Shaping a helical minibinder to a loop on an EVE domain

An exposed loop poses an awkward chemical problem for a helical binder. Its backbone amides and carbonyls need hydrogen-bond partners, yet a helix spends most of its own backbone groups internally and has to work through side chains. The site here, on an EVE domain-containing protein from Ktedonobacter, combined a loop rich in proline and branched hydrophobic residues with neighboring helices that carried both positive and negative charges.

Target sequence: MYIPTYWLKLYTEETWQEFLNNARGEISGFHESRWSIVQQVRPGDYLICYLTGVSRLIGILEVVSEAFEDSTPIWKNEVFPCRLKVKPVIRLTPETGVPIKHLRDQLTIFENRNNPRAWIGHVRASPAKWETSDGEVIVAALKEAQKNPVIRPLTKRRETSKSQSST

Starting 77-residue binder: NQEEQEELEELEEAARRLKRLMRRKGFSYEQGLRSMRAYREDNPENFENPSVRELYDRIYRRLQRLAEEERRRRRRQ

Computed backbone of the complex, before any changes:
Amino acid sequence: MYIPTYWLKLYTEETWQEFLNNARGEISGFHESRWSIVQQVRPGDYLICYLTGVSRLIGILEVVSEAFEDSTPIWKNEVFPCRLKVKPVIRLTPETGVPIKHLRDQLTIFENRNNPRAWIGHVRASPAKWETSDGEVIVAALKEAQKNPVIRPLTKRRETSKSQSST
Amino acid sequence: NQEEQEELEELEEAARRLKRLMRRKGFSYEQGLRSMRAYREDNPENFENPSVRELYDRIYRRLQRLAEEERRRRRRQ
Repeated sequence: MYIPTYWLKLYTEETWQEFLNNARGEISGFHESRWSIVQQVRPGDYLICYLTGVSRLIGILEVVSEAFEDSTPIWKNEVFPCRLKVKPVIRLTPETGVPIKHLRDQLTIFENRNNPRAWIGHVRASPAKWETSDGEVIVAALKEAQKNPVIRPLTKRRETSKSQSST
Repeated sequence: NQEEQEELEELEEAARRLKRLMRRKGFSYEQGLRSMRAYREDNPENFENPSVRELYDRIYRRLQRLAEEERRRRRRQ
């Protein structure tokens, strides 16, 4: 019996919009250097969609294919040829995403309390395997946000602040 | 000072974007109040700035009035 794995998937605001607009929310893509780890992702696994810059969780996608190579343009600034077919389980917007720090008492990525910035290492590259318990916490939080959305506008100040690097 | 001006400008921008989202997406004034409360919870350090507190209070009271008016209109329908 296969137990689904949760995998982190990083997006910027731009690559998230291109995923929705140009891939119809059905193709997720990764840098060519990530091919060996993308091949470990199996149909039935989930992608945890994380929006960089504002540190928000914005969706859960179900993986519905094996990894494949495709250079058909989807994203404006990079090809991302290592691809998975996906379908939405939960889809928020950048403005209704859940700040990941709201879950700090529930997620294992925050367990190192001696270094309050240690969690950042868990959101640096994708795909990355996360604990099943973290995936389940996030699914519950995103379902609640979908029923009762809280609007958090995106502001330009993040462009001049110490933001996380994207992609 | 410059930091306080930037904090105030950030709140002004957030409020403008919230207003546009509410118009375009049909969000209620109750949802707008929740958004403003979330701003306060997410940015407690910005509330050391008196200009931020003053603007926030003004926006919040306006949304409260609008939410009350919206609730009254719904009861008459």

All structures and outcomes described here came from a structure prediction model, and real binding may differ.

In the starting complex, the binder's first helix ran along the target, with E10 forming a salt bridge to target R157, E13 and R17 hydrogen-bonding to the backbone of target K156 and L154, and L21 resting against target E95. Binder L18, F27 and S35 gathered around target I151, while D42 on the second helix reached target H102 and R152. Each round made one or more substitutions in the current lead, the best design up to that point, and was judged against it.

When introduced into the starting binder in round 1, Y56H was predicted to improve binding. This position lay on the binder's fourth helix, and neither tyrosine nor histidine made lasting contact with the target, so the interface offered no explanation. Y56H was carried forward.

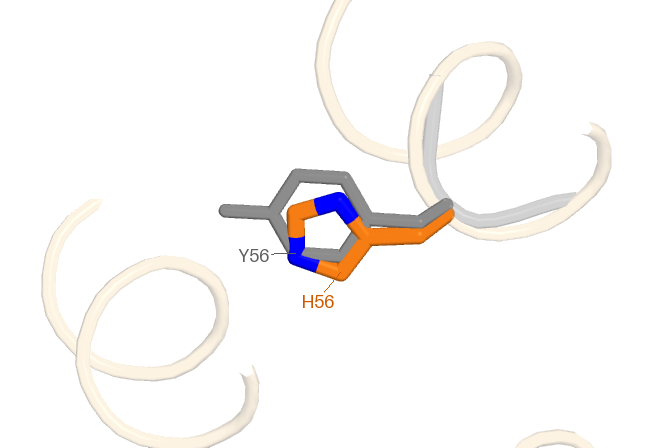
Binder substitution Y56H, with the old side chain in gray and the new one in orange; target residues, blue in these close-ups, are too distant to appear. These views use one predicted model apiece and draw its polar contacts as dashes; the discussion ignores those that don't recur across predictions.

In the round 2 simulations, the R17D variant bound far less favorably than the current lead. Binder R17 had lain against target P153 and L154 while hydrogen-bonding to the L154 backbone. With aspartate there, the model could not place the binder with confidence. A short, acidic side chain can neither cover that surface nor donate a hydrogen bond to a carbonyl, which may explain the loss. Arginine stayed.

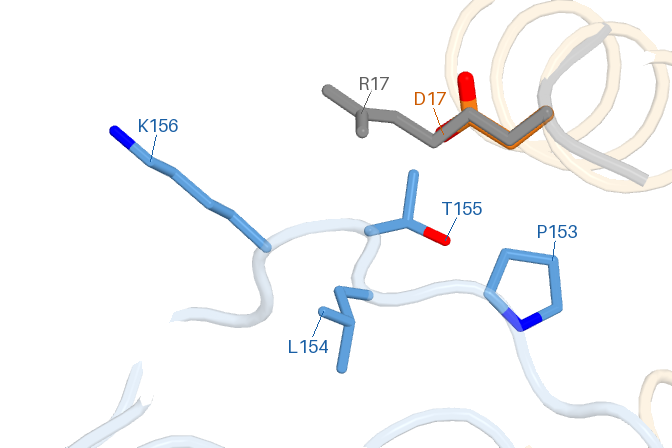
Binder R17D beside target P153, L154, T155 and K156.

The model's output for R24L, in round 3, was improved binding. Position 24, on the first helix, did not engage the target as either arginine or leucine. An effect on the binder's own fold was conceivable, but the contacts did not show one. R24L joined Y56H in the current lead.

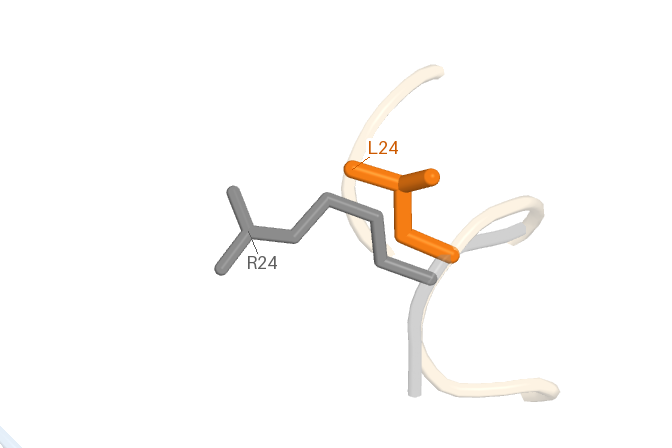
Binder R24L, with no target residue near enough to draw.

Q31L, applied in round 4, yielded a looser predicted binder. Q31, on the second helix, had only grazed target P149 and I151, whereas leucine settled against I151. A hydrophobic side chain next to an isoleucine looks attractive, but the added contact did not pay off, perhaps because leucine's shape fitted this spot poorly. The substitution was dropped.

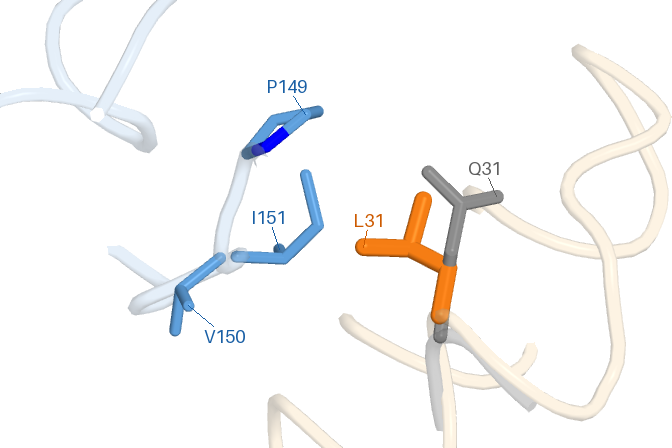
Binder Q31L near target P149, V150 and I151.

Introduced together in round 5, L21W/R34M was predicted to impair binding severely. Tryptophan lay against target E95, as leucine had. On the second helix, binder R34 had hydrogen-bonded to the backbone of target P149, but methionine, which has no side-chain donor, merely brushed P149 and V150. A new salt bridge from binder E10 to target R158 did not compensate. The lost hydrogen bond or the bulky ring could have been responsible, and neither substitution was kept.

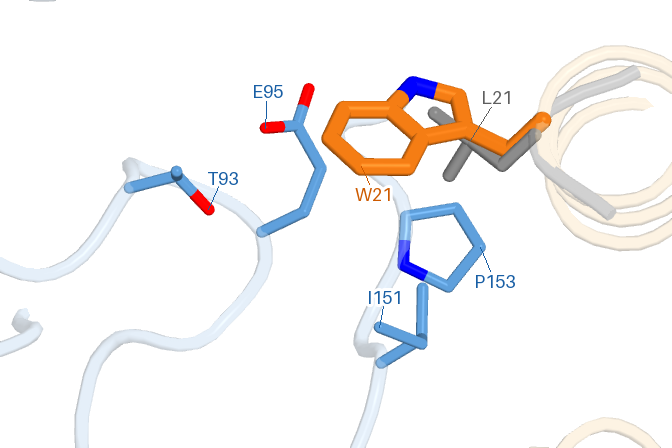
Binder L21W among target T93, E95, I151 and P153.

In simulations for round 6, the L21I/D42E variant bound about as favorably as the current lead. Isoleucine stayed against target E95 and also reached I151. Glutamate preserved aspartate's hydrogen bond to target H102 and salt bridge to R152, and with its extra methylene it packed against both. Binder F27 also picked up target P149. These conservative changes added contact without a net benefit, so the current lead stood.

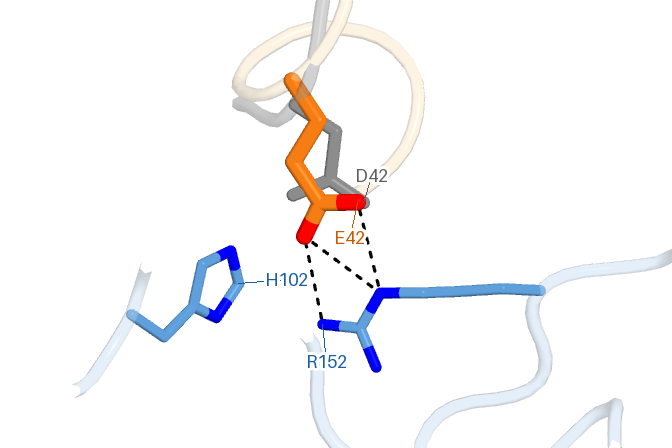
Binder D42E with target H102 and R152.

For R34V/A38Q in round 7, the model returned greatly impaired binding. Valine rested on target V150 but gave up the hydrogen bond to the P149 backbone. One turn along the binder helix, alanine had scarcely met target V150 and R152, while glutamine packed against the former and hydrogen-bonded to the latter. The pair was discarded. Sharing the loss of R34 with round 5, it suggested that the backbone bond mattered, although neither round isolated it.

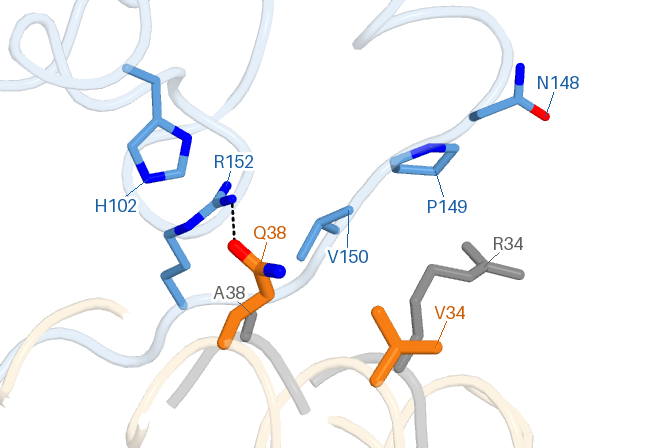
Binder R34V/A38Q facing target H102, N148, P149, V150 and R152.

Round 8 applied E3R, which yielded a binder predicted to be roughly equivalent to the current lead. Near the start of the first helix, neither side chain held a contact with the target, which probably explained why a full charge reversal mattered so little. It was not adopted.

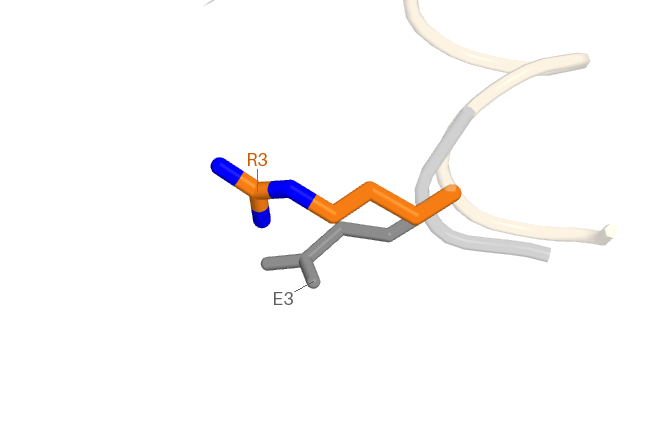
Binder E3R, with no target residue in drawing range.

When introduced in round 9, K25S had essentially no effect on predicted binding. Lysine at this first-helix position had no stable partner on the target, and serine found none either. Lysine was retained.

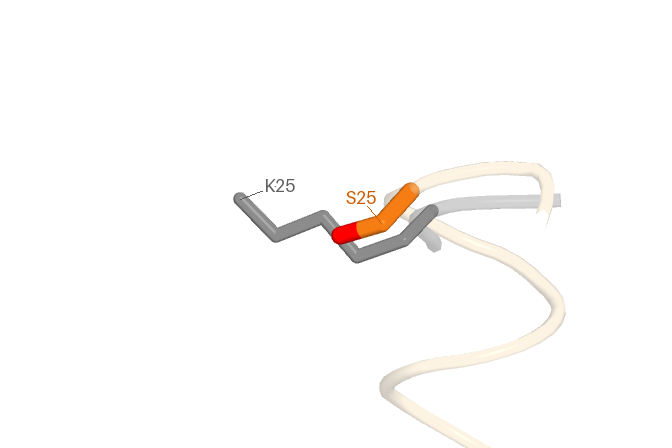
Binder K25S, without any target residue close enough to show.

In the round 10 simulations, the R17F variant bound much less favorably than the current lead. The ring packed against target P153 and E95, and binder A14 also came against P153, but the packing and backbone hydrogen bond at target L154 disappeared. Together with R17D, this suggested that hydrophobic bulk was no replacement for a long side chain ending in hydrogen-bond donors. R17 remained.

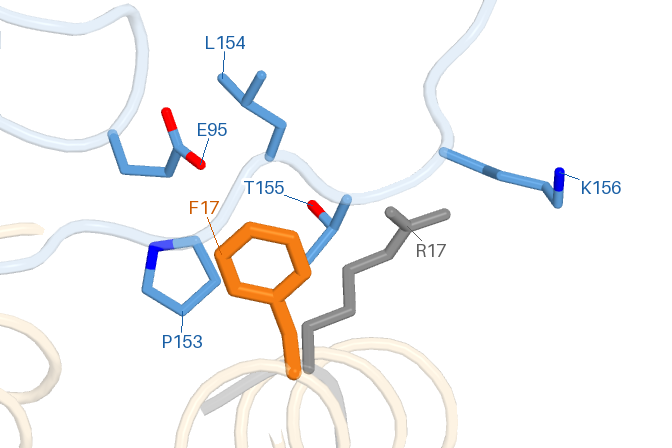
Binder R17F alongside target E95, P153, L154, T155 and K156.

The model's output for Q31V/D42E, in round 11, was improved binding. Valine packed against both target P149 and I151, which glutamine had only skimmed. Glutamate kept the bonds to target H102 and R152 and added packing against H102. Elsewhere, binder F27 gained target P149 and binder R34 gained N148, while binder E10 stopped packing against target R157 but kept its salt bridge. Compact, branched valine may have suited the loop better than leucine, which had settled on I151 alone. However, neither substitution was tested by itself, so the credit belonged to the pair, and both entered the current lead.

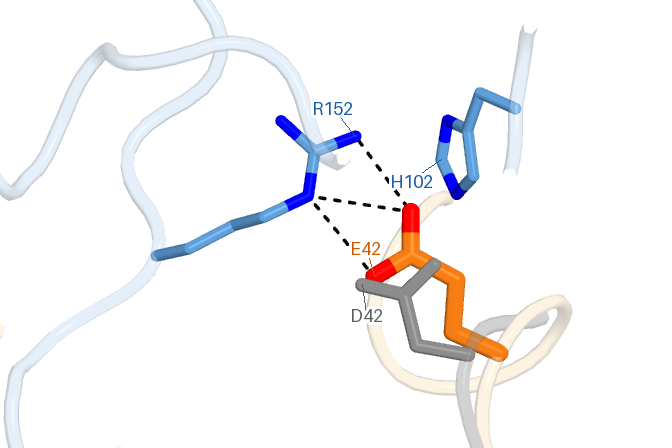
Binder D42E next to target H102 and R152.

S28N, applied in round 12, yielded a far looser binder in the prediction. Neither residue at this binder loop position made steady contact with the target, yet binder E13, L18 and L21 lost their packing against target T155, I151 and E95, respectively. Binder R17 gained a salt bridge to E95. Serines just ahead of a helix often cap it, so asparagine may have altered how the two helices were presented. S28 was kept.

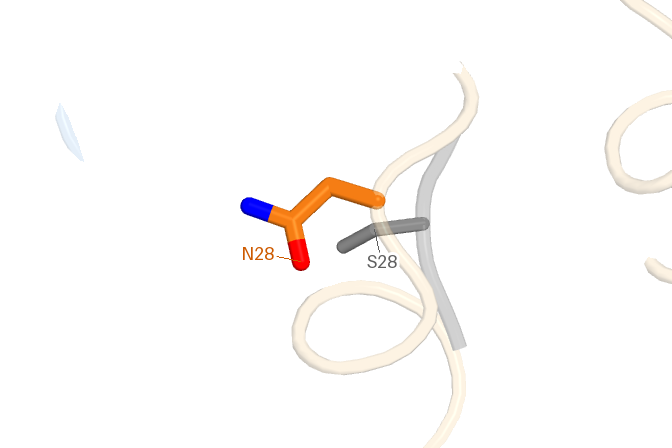
Binder S28N, with no target residue near enough to appear.

Introduced into the updated lead in round 13, R17F was predicted to impair binding. Arginine now also formed a salt bridge with target E159. Phenylalanine forfeited this and the L154 backbone bond, lying instead against target E95, I151 and P153. The binder shifted, with E13 leaving target T155 and E42 losing its hydrogen bond to target H102. This suggested that R17 helped position the whole binder, and it stayed.

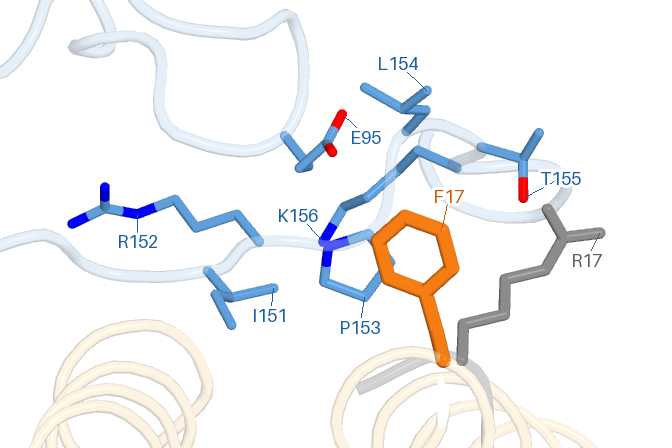
Binder R17F amid target E95, I151, R152, P153, L154, T155 and K156.

In simulations for round 14, the K25S variant bound about as favorably as the current lead. As in round 9, neither side chain engaged the target, and the substitution was left out.

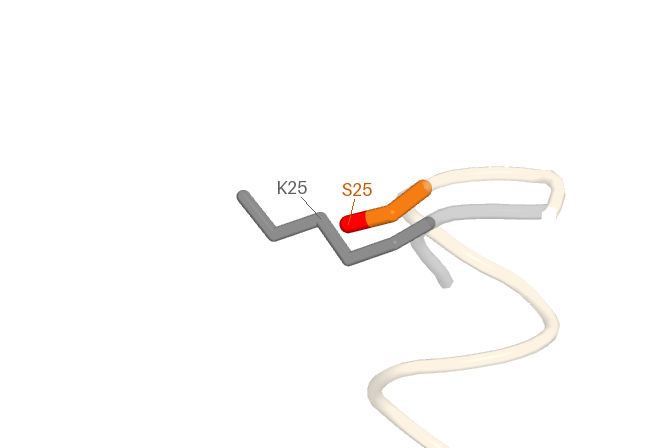
Binder K25S, with no target residue close enough to draw.

For E10D/F27D in round 15, the model gave severely impaired binding. The shorter acid at position 10 no longer formed the salt bridge to target R157, and aspartate in the binder loop abandoned phenylalanine's packing on target P149 and I151. The binder moved, separating its R17 from target P153 and the L154 backbone, and its L18 from I151. Placing a charge by a hydrophobic patch was plausibly costly, but the two effects could not be separated. Both substitutions were rejected.

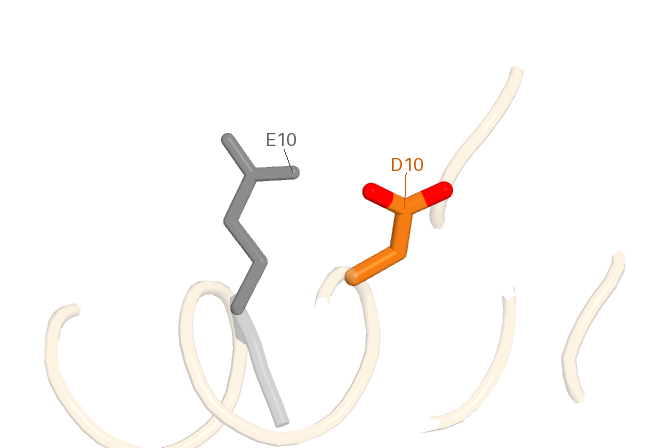
Binder E10D, with the old binder laid onto the new pose and no target residue near enough to draw.

R17V/L21D, applied in round 16, yielded a looser predicted binder. Valine kept contact with target P153 but lost the interactions with L154 and E159. Aspartate touched target I151 while bringing its negative charge close to target E95. Binder E13 again left target T155, and binder E42 lost its hydrogen bond to target H102. Charge repulsion and the missing arginine could each have contributed, and the pair was not kept.

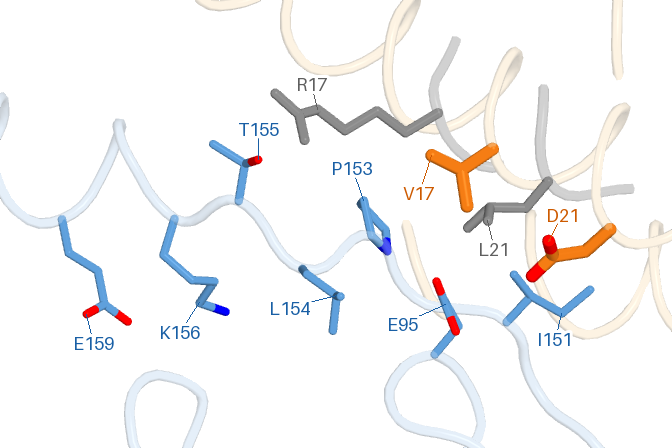
Binder R17V/L21D near target E95, I151, P153, L154, T155, K156 and E159.

The best design overall was therefore the round 11 lead, R24L/Q31V/D42E/Y56H. It was predicted to bind far better than the starting design, with a confidently modelled interface.

Final sequence: NQEEQEELEELEEAARRLKRLMRLKGFSYEVGLRSMRAYREENPENFENPSVRELHDRIYRRLQRLAEEERRRRRRQ

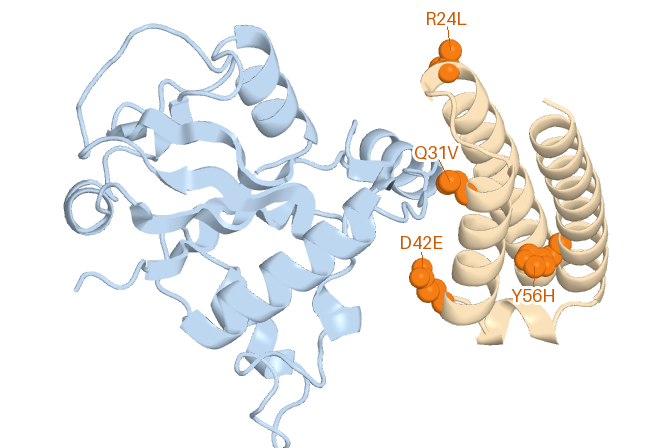
The whole final complex, with the target in pale blue, the binder in pale orange and side chains that differ from the start as orange spheres.

For this target, the predictions favored side chains that hydrogen-bonded to the exposed backbone, arranged around a hydrophobic patch. Binder R17, reaching target L154 and E159, had the strongest support, since every variant lacking it fared worse. Binder R34 at target P149 appeared valuable on less direct evidence, and E13 and S35 made further backbone bonds but were never varied. Binder L18, F27 and V31 covered target I151, the latter two also meeting P149, and leucine or possibly isoleucine suited position 21. At the edges, the favored design set glutamates at binder positions 10 and 42 against target R157 and against H102 and R152. Away from the interface, the predictions preferred L24, H56 and S28, and were indifferent to the changes at 3 and 25. They argued against replacing R17 or using leucine at 31 and, more tentatively, against removing R34, shortening E10, or placing tryptophan at 21 or an acid at 21 or 27.